# Editing an antibody Fv against a DUF370 domain-containing protein

The target, a DUF370 domain-containing protein from Anaerobranca (possibly one domain of it): MVLHLGNLVIISSKKLIGIFDYNLFKKNGKEELYNFINYSKKKIIKVDEEAKIKSLIVTDNEIYLSPIATTTLKKRIEKNIY

The starting antibody Fv: VH: QVQLVQSGAEVKKPGASVKVSCKASGYGFTKASFHWVRQAPGQGLEWMGYISLLLQKTEYNQKFKDRVTMTRDTSTSTVYMELSSLRSEDTAVYYCARHDAGPENSQYWGQGTLVTVSS VL: DVVMTQSPLSLPVTLGQPASISCRSSQSLVDFFGNNLLHWFQQRPGQSPRRLIYKASNRSSGVPDRFSGSGSGTDFTLKISRVEAEDVGVYYCSQDRRLPITFGGGTKVEIK

A model of the two together, with the target as the first chain:
Amino acid sequence: MVLHLGNLVIISSKKLIGIFDYNLFKKNGKEELYNFINYSKKKIIKVDEEAKIKSLIVTDNEIYLSPIATTTLKKRIEKNIY
Amino acid sequence: QVQLVQSGAEVKKPGASVKVSCKASGYGFTKASFHWVRQAPGQGLEWMGYISLLLQKTEYNQKFKDRVTMTRDTSTSTVYMELSSLRSEDTAVYYCARHDAGPENSQYWGQGTLVTVSS
Amino acid sequence: DVVMTQSPLSLPVTLGQPASISCRSSQSLVDFFGNNLLHWFQQRPGQSPRRLIYKASNRSSGVPDRFSGSGSGTDFTLKISRVEAEDVGVYYCSQDRRLPITFGGGTKVEIK
Repeated sequence: MVLHLGNLVIISSKKLIGIFDYNLFKKNGKEELYNFINYSKKKIIKVDEEAKIKSLIVTDNEIYLSPIATTTLKKRIEKNIY
Repeated sequence: QVQLVQSGAEVKKPGASVKVSCKASGYGFTKASFHWVRQAPGQGLEWMGYISLLLQKTEYNQKFKDRVTMTRDTSTSTVYMELSSLRSEDTAVYYCARHDAGPENSQYWGQGTLVTVSS
Repeated sequence: DVVMTQSPLSLPVTLGQPASISCRSSQSLVDFFGNNLLHWFQQRPGQSPRRLIYKASNRSSGVPDRFSGSGSGTDFTLKISRVEAEDVGVYYCSQDRRLPITFGGGTKVEIK
């Protein structure tokens, strides 16, 4: 099963560890998101270079910065699971 | 190989401004984060701020917020730090440092730029 | 601001012997994800700083394995298992858990 992250970027949903709302971290910490991304040993993939980032998608080996809202991604995952 | 080359030494009078450049060679400029750190003669390190091109985010040390501006020019792969209303205590070596997220988690430092503020 | 306190300020060492540098922060450096946002830098005489260790214990690429970092929360240690002549310089700890990013005052390592 696959999950579309925008701009023709697709991942296997079986590799998914977590999906995070980009704005969740603004309320609880000023640098936690920056530091998580900045010091990650995972490959960082910006799905759309020009679009506003709305979600982080964490897999075993990658972090995707996606313009797709987490609510939309959640619905896509639920649609693909029967 | 990524290298950071900074602009040359400058001598300024109190009240003037200085703009230091940091040119990055190599791949990945728009996915990098750049920090500016200064070191007064014989002293330790002082963080001035960062500009993250990856996250399109800029943060300044409040000590300098009204006097410091950090900008970029993607066409030349260059970041800039401008410090205004210079004082004698701003005499220091100014370093740019680049951080690349990812498996290597690489970090690179420029050679430093001496800014001397004297009457 | 998070205050970073290093000890000792000066560390004379004998070649081939171990060295240890302490860093204490005024606040916990543990973030939401459980990472210790404490980093170690080396500045050799006349050179730019370079990062040795990030997130308390991860060696940067190209850093010899004689350098290791440990600790958590507010107490951190940098160790050099066998000091070499090129290890002379000033060592700084730094935190970026909270803005502004702050550095310790430095530890000057010299060969005695």

Residues are numbered sequentially along each chain, not by an antibody convention. H: marks the binder's heavy chain and L: its light chain; residues without a prefix belong to the target. Nothing here is measured experimentally: structures and binding outcomes alike are computational predictions.

The site centres on a helical stretch from Lys30 to Tyr39, followed by a loop and strand residues including Ile44 and Leu65. In the starting model, CDR-H2 covers Tyr34 and the nearby hydrophobic side chains, CDR-H3 meets the end of the helix, and the light chain gathers around Glu32, Asn35 and Tyr39. Each variant is built from and compared with the current lead, initially the starting design.

## Variant 1: H:lysine 57 to methionine, H:histidine 99 to glutamine, L:asparagine 58 to aspartate

This variant ranks far worse and is set aside. In the lead, H:Lys57 of CDR-H2 pairs with Glu31 and bonds to the Lys30 backbone, H:His99 of CDR-H3 bonds to the Asn38 backbone, and L:Asn58 of CDR-L2 bonds to Lys41. Disturbing three polar links at once may be too costly, but the variant has no reliable pose to confirm this.

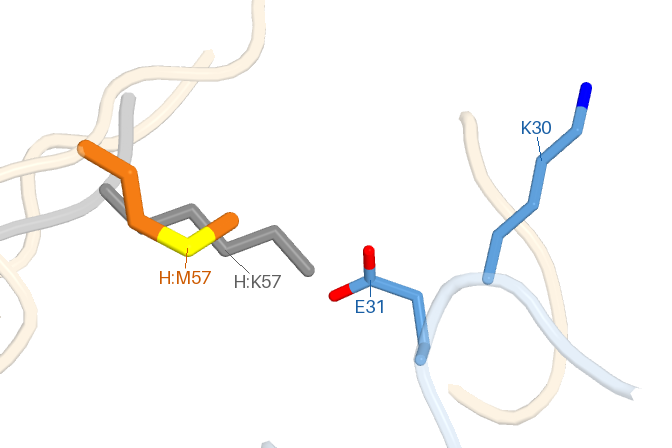
H:lysine 57 to methionine is overlaid on the earlier pose, with the old side chain gray, the new one orange, and target Lys30 and Glu31 blue. Each close-up shows one of several predicted models, with close polar atoms joined by dashes; the discussion ignores those that don't recur across predictions.

## Variant 2: H:threonine 30 to alanine, H:glycine 102 to glutamate, L:arginine 97 to histidine

Together these edits rank far worse, leaving the binder's placement uncertain. H:Thr30 of CDR-H1 only grazes Glu49, whereas H:Gly102 of CDR-H3 makes a backbone hydrogen bond with Ser40 and L:Arg97 of CDR-L3 forms a salt bridge with Glu32. A mostly neutral histidine would weaken that bridge, and replacing glycine could strain the loop.

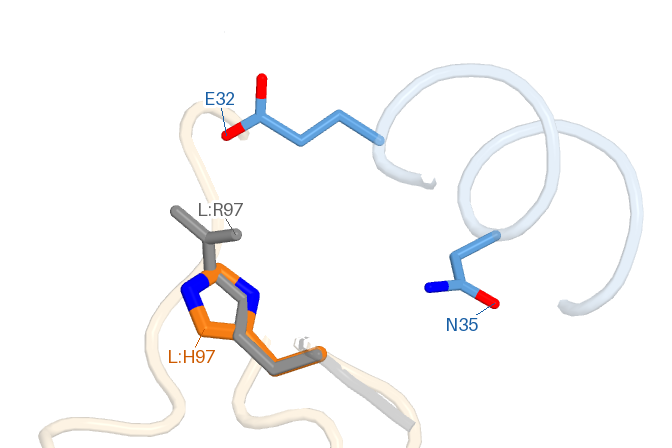
L:arginine 97 to histidine is overlaid on the earlier pose beside Glu32 and Asn35.

## Variant 3: H:leucine 55 to lysine, L:arginine 97 to lysine

The pair ranks far worse, and no dependable complex emerges. H:Leu55 of CDR-H2 rests against Tyr34 and Ile37, a nonpolar setting where burying lysine's charge is probably expensive. The light-chain edit keeps a positive charge for Glu32 but changes its reach and geometry, so it may contribute too.

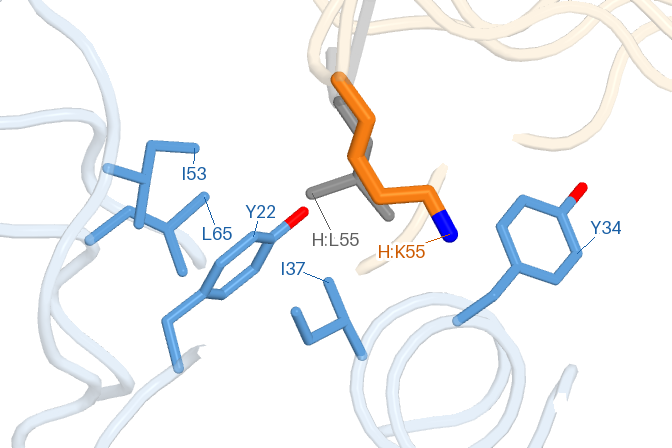
H:leucine 55 to lysine is overlaid on the earlier pose among Tyr22, Tyr34, Ile37, Ile53 and Leu65.

## Variant 4: L:aspartate 96 to isoleucine

On its own, this CDR-L3 edit ranks far worse. L:Asp96 lies against Tyr39 and hydrogen-bonds to it, while its backbone bonds to Asn35. The variant cannot be placed confidently, but isoleucine's branched, nonpolar side chain cannot accept a hydrogen bond, suggesting that Tyr39 needs a polar partner here.

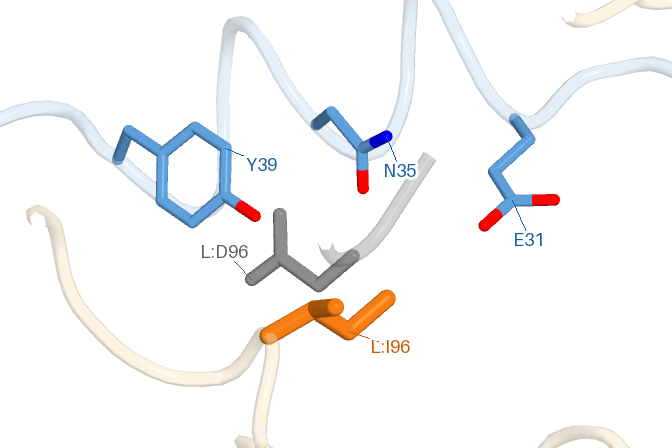
L:aspartate 96 to isoleucine appears with Glu31, Asn35 and Tyr39.

## Variant 5: H:leucine 54 to tyrosine, H:leucine 55 to tryptophan, H:asparagine 105 to histidine

The result ranks far worse and lacks a trustworthy pose. In the lead, H:Leu54 fits against Ile44 and Leu65, and H:Leu55 against Tyr34 and Ile37. Two large aromatics may overfill this patch. In CDR-H3, histidine may also fail to reproduce the bonds from H:Asn105 to the backbone of Asn38, Tyr39 and Ser40.

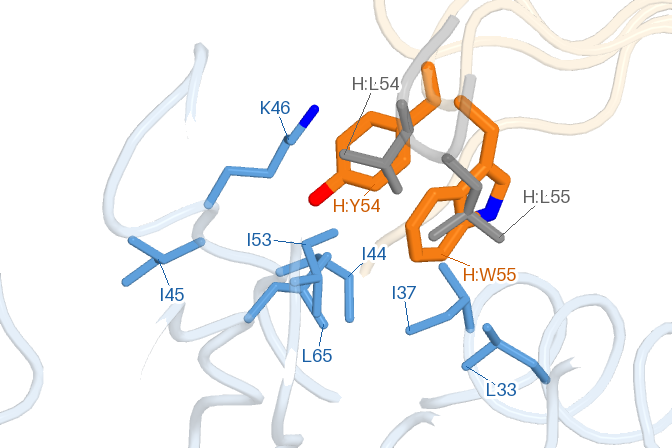
H:leucine 54 to tyrosine and H:leucine 55 to tryptophan appear near Leu33, Ile37, Ile44 and Leu65.

## Variant 6: H:leucine 54 to valine, H:histidine 99 to glycine, H:glycine 102 to lysine

This combination ranks far worse, so the starting design remains the current lead. Valine has less reach toward Ile44 and Leu65, glycine removes the ring that touches Asn38 and Tyr39, and lysine may distort the backbone that meets Ser40. Without a credible pose, all three remain possible causes.

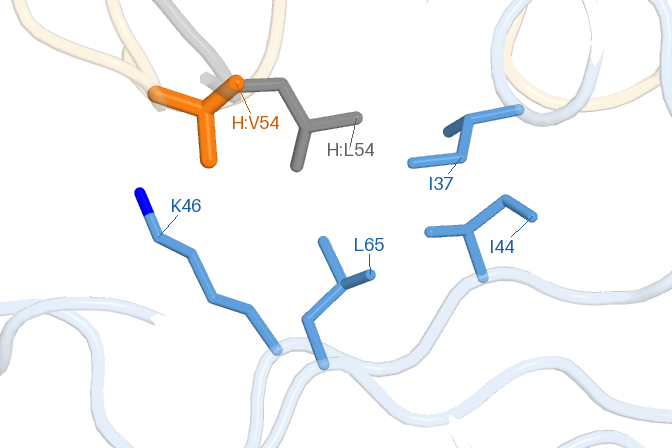
H:leucine 54 to valine is overlaid on the earlier pose near Ile37, Ile44, Lys46 and Leu65.

## Variant 7: H:lysine 31 to arginine, H:glutamate 104 to threonine, L:phenylalanine 32 to serine

This variant ranks better, and all three edits carry forward. In CDR-H1, H:Arg31 forms a salt bridge with Glu49, which lysine hardly reaches. In CDR-L1, L:Ser32 offers Glu32 a side-chain hydrogen bond in place of phenylalanine's packing and backbone bond. Both changes plausibly suit these acidic residues, though neither is tested alone. H:Thr104 of CDR-H3, like the glutamate before it, has no lasting target contact, and H:Asn105 loses its bond to Ser40.

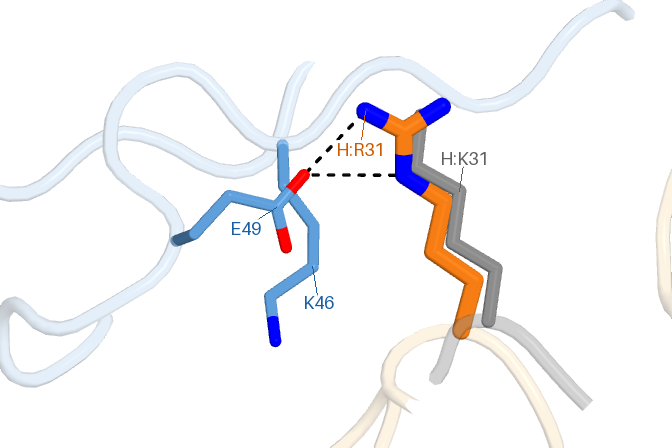
H:lysine 31 to arginine appears with Lys46 and Glu49.

## Variant 8: H:alanine 101 to lysine, H:asparagine 105 to methionine

Against the new lead, these CDR-H3 edits rank far worse, with no convincing placement. H:Ala101 sits against Asn38, where a long lysine may not fit. H:Asn105 hydrogen-bonds to that residue's backbone, a job methionine's side chain is poorly equipped for.

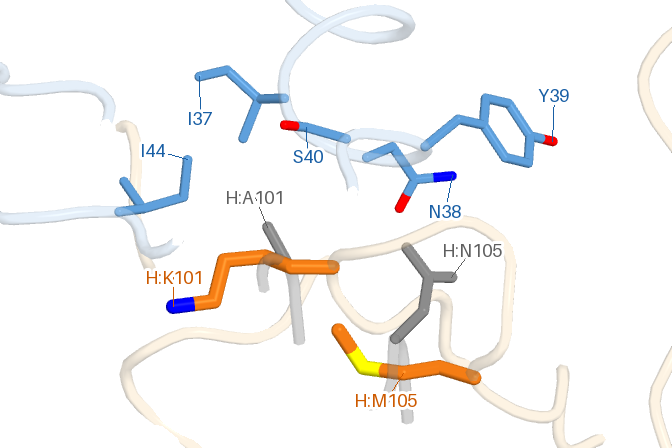
H:alanine 101 to lysine and H:asparagine 105 to methionine appear near Ile37, Asn38, Tyr39 and Ser40.

## Variant 9: H:tyrosine 50 to tryptophan, H:histidine 99 to glutamine

The pair ranks better and becomes the current lead. H:Trp50 of CDR-H2 leans on Tyr34 as tyrosine does, while H:Gln99 gives up histidine's Asn38 contacts and only brushes Tyr39. Tyr34 trades its hydrogen bond with H:His35 for one with H:Glu59 and gains packing from H:Lys57; H:Glu59 also meets Lys30. These mixed changes do not clearly explain the gain.

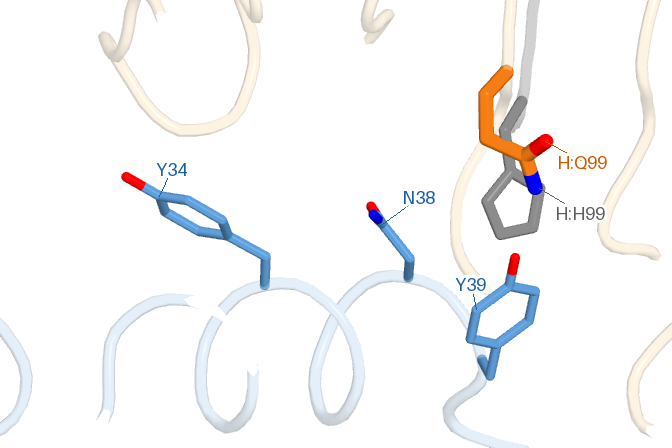
H:histidine 99 to glutamine appears with Tyr34, Asn38 and Tyr39.

## Variant 10: H:leucine 53 to glycine, H:glutamate 59 to aspartate, H:glycine 102 to arginine

With these edits the design ranks far worse, and its pose is unresolved. In the lead's CDR-H2, the H:Leu53 backbone bonds to Lys46, and H:Glu59 pairs with Lys30 and bonds to Tyr34. Glycine may loosen that loop, and aspartate may fall short. H:Gly102, now bonded to the Asn38 backbone, may have no room for arginine.

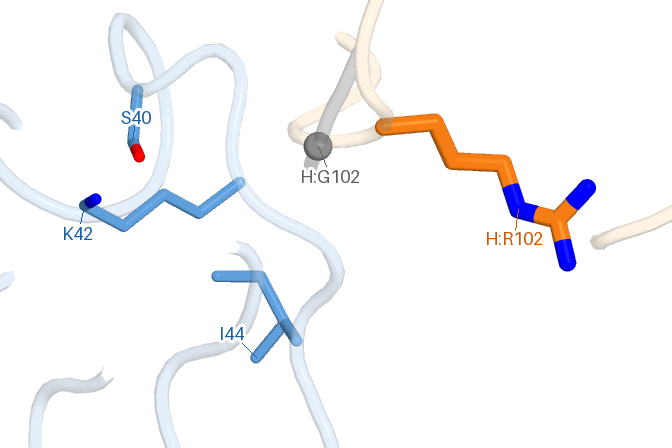
H:glycine 102 to arginine appears with Ser40, Lys42 and Ile44.

## Variant 11: H:threonine 30 to serine, L:histidine 39 to lysine, L:aspartate 96 to glutamate

This set ranks worse and is not kept. H:Ser30 retains the hydrogen bond to Glu49 but loses the backbone bond to Lys46. L:Glu96 preserves aspartate's bonds, whereas L:Lys39 of CDR-L1 gives up histidine's hydrogen bond and packing with Tyr39. That looser hold is a plausible cost, although heavy-chain contacts around Tyr34 and Asn38 also rearrange.

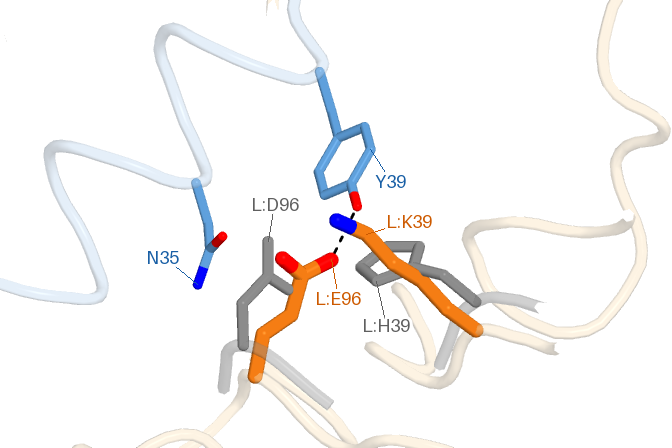
L:aspartate 96 to glutamate and L:histidine 39 to lysine appear with Asn35 and Tyr39.

## Variant 12: H:tryptophan 50 to tyrosine

The reversion ranks better and is adopted. Either ring touches Tyr34, but the smaller one seems to suit its neighbours: H:His35 bonds to Tyr34 again, H:Lys57 to the Lys30 backbone, and H:Gln99 now to Asn38. Meanwhile, H:Lys57 and H:Glu59 release Tyr34.

This lead differs from variant 7 only by H:Gln99, so glutamine earns the credit for the advance over that design. Tryptophan apparently just travels alongside a useful edit in variant 9.

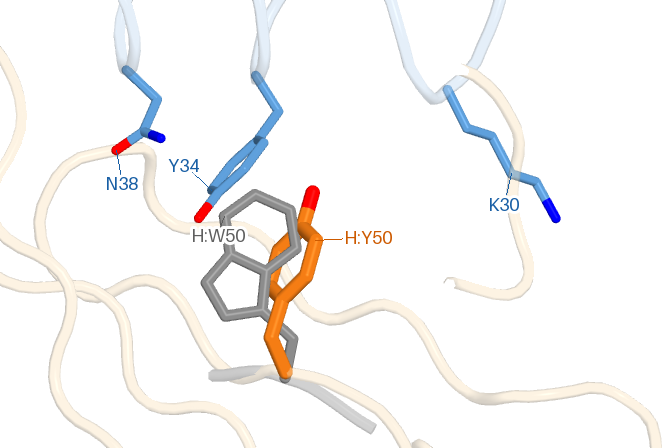
H:tryptophan 50 to tyrosine appears with Lys30, Tyr34 and Asn38.

## Variant 13: H:leucine 54 to valine, H:alanine 101 to glycine

Trimming both side chains ranks far worse. H:Val54 contacts Ile37 instead of Ile44 and Leu65, and H:Gly101 merely skims Ile37 and Asn38, where alanine sits snugly. H:Gln99 and H:Gly102 lose their bonds to Asn38, though H:Ser33 gains one. The lost nonpolar packing may also help position those hydrogen bonds.

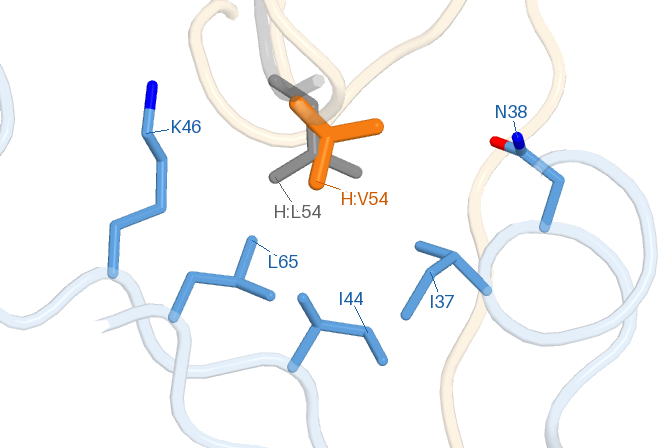
H:leucine 54 to valine appears among Ile37, Asn38, Ile44, Lys46 and Leu65.

## Variant 14: H:arginine 31 to lysine, H:glutamine 99 to arginine, L:serine 32 to phenylalanine

The variant ranks far worse and adopts a different pose. H:Lys31 and H:Arg99 make no stable contact, so their predecessors' links to Lys46, Glu49 and Asn38 disappear. L:Phe32 lands on Ile37 and Ile44 instead of Glu32. Since two edits restore starting residues, the long, charged H:Arg99 is the likeliest cause, though it is not isolated.

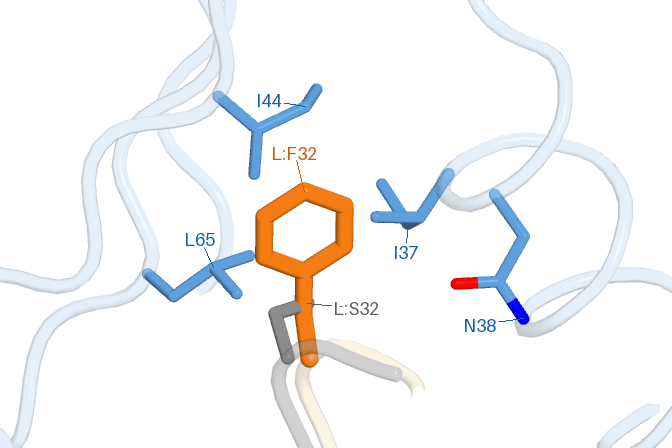
L:serine 32 to phenylalanine appears near Ile37, Asn38, Ile44 and Leu65, with the old binder overlaid on the new pose.

## Variant 15: H:leucine 54 to proline, H:aspartate 100 to serine, L:tyrosine 54 to glutamine

These edits rank far worse than the current lead. H:Pro54 makes only glancing contact with Ile44 and Leu65, and its rigid ring may reshape CDR-H2: neighbouring H:Leu55 loses its backbone bond to Tyr22. H:Thr30 also loses its bonds to Lys46 and Glu49. In the framework, L:Gln54 surrenders tyrosine's packing against Tyr39. H:Ser100 of CDR-H3, like aspartate, scarcely meets Asn38.

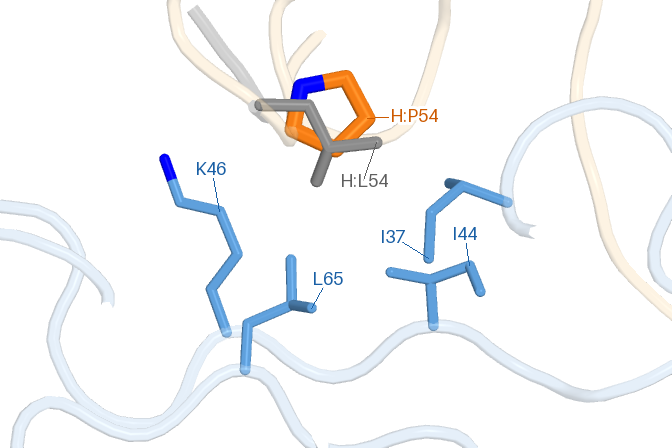
H:leucine 54 to proline appears with Ile37, Ile44, Lys46 and Leu65.

## Variant 16: H:tyrosine 50 to phenylalanine, L:serine 32 to aspartate, L:lysine 55 to alanine

The lead stays in place, as this variant ranks far worse. H:Phe50 still meets Tyr34, but L:Asp32 loses serine's bond to Glu32, perhaps through charge repulsion. In CDR-L2, L:Ala55 lacks lysine's packing against Tyr39 and its bond to that residue's backbone. CDR-H3 also sheds contacts with Asn38 and Lys41.

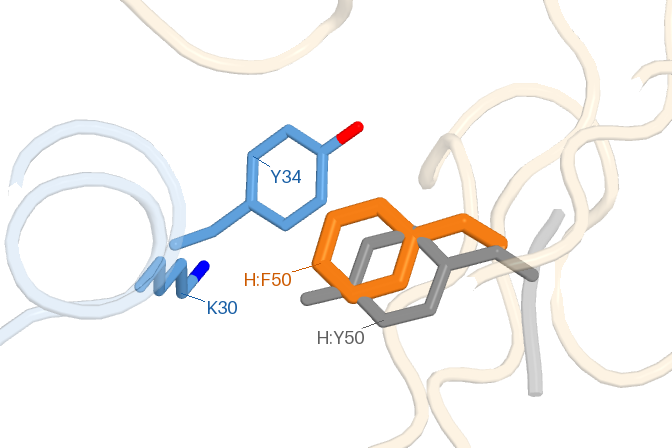
H:tyrosine 50 to phenylalanine appears with Lys30 and Tyr34.

## Variant 17: H:arginine 31 to serine, H:lysine 57 to methionine, L:leucine 99 to glutamine

This combination ranks better, and all three edits are kept. H:Met57 exchanges a bond to the Lys30 backbone for packing against Lys26, Lys30 and Leu33. A neutral, flexible chain plausibly suits two lysines better than another positive charge does. H:Ser31 gives up the Glu49 salt bridge, while L:Gln99 of CDR-L3 keeps leucine's contacts with Glu31.

Methionine is an attractive explanation, but it is not tested alone. Both H:Met57 and H:Gln99 also occur in variant 1, so its poor result may reflect L:Asp58 or the different background.

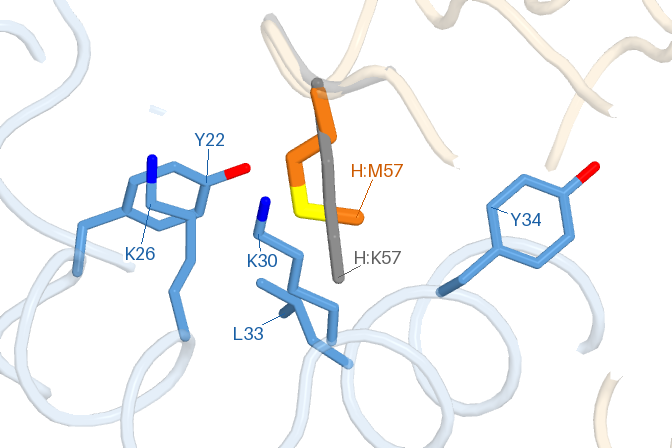
H:lysine 57 to methionine appears among Tyr22, Lys26, Lys30, Leu33 and Tyr34.

## The final design

Variant 17 is the best overall: VH: QVQLVQSGAEVKKPGASVKVSCKASGYGFTSASFHWVRQAPGQGLEWMGYISLLLQMTEYNQKFKDRVTMTRDTSTSTVYMELSSLRSEDTAVYYCARQDAGPTNSQYWGQGTLVTVSS VL: DVVMTQSPLSLPVTLGQPASISCRSSQSLVDSFGNNLLHWFQQRPGQSPRRLIYKASNRSSGVPDRFSGSGSGTDFTLKISRVEAEDVGVYYCSQDRRQPITFGGGTKVEIK

It ranks far better than the start and has a confidently predicted interface. Its new residues are H:Ser31, H:Met57, H:Gln99, H:Thr104, L:Ser32 and L:Gln99.

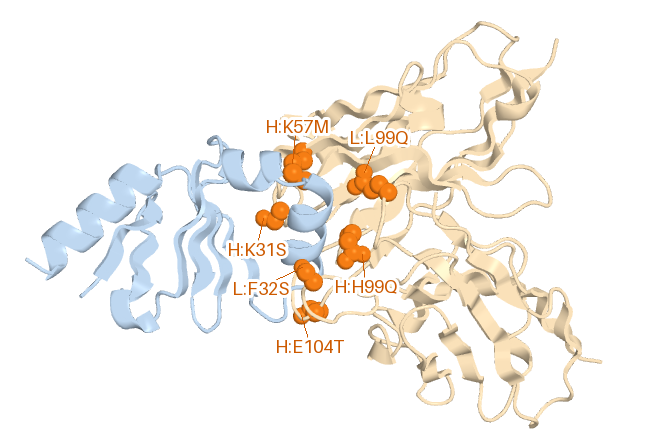
The final complex shows the target in pale blue and the binder in pale orange, with side chains that differ from the start as orange spheres.

## What this target wants from a binder

The predictions favor medium-sized nonpolar side chains in CDR-H2: H:Leu54 against Ile44 and Leu65, H:Leu55 against Tyr34 and Ile37, and, in the final background, H:Met57 beside Lys26, Lys30 and Leu33. At Tyr34, they prefer H:Tyr50 to tryptophan, with H:His35 supplying a hydrogen bond.

At the end of the helix, they favor small residues and well-placed polar groups. H:Gln99, H:Ala101, H:Gly102 and H:Asn105 surround Asn38, while L:His39, L:Lys55 and L:Asp96 hold Tyr39. The salt bridge to Glu49 appears dispensable.

The clearest thing to avoid is isoleucine in place of L:Asp96. More tentatively, because the evidence comes from combined edits, the predictions disfavor shrinking, enlarging or charging the H:Leu54 and H:Leu55 pair, putting long charged side chains at H:99, H:101 or H:102, placing an acid beside Glu32, and stripping contacts from Tyr39.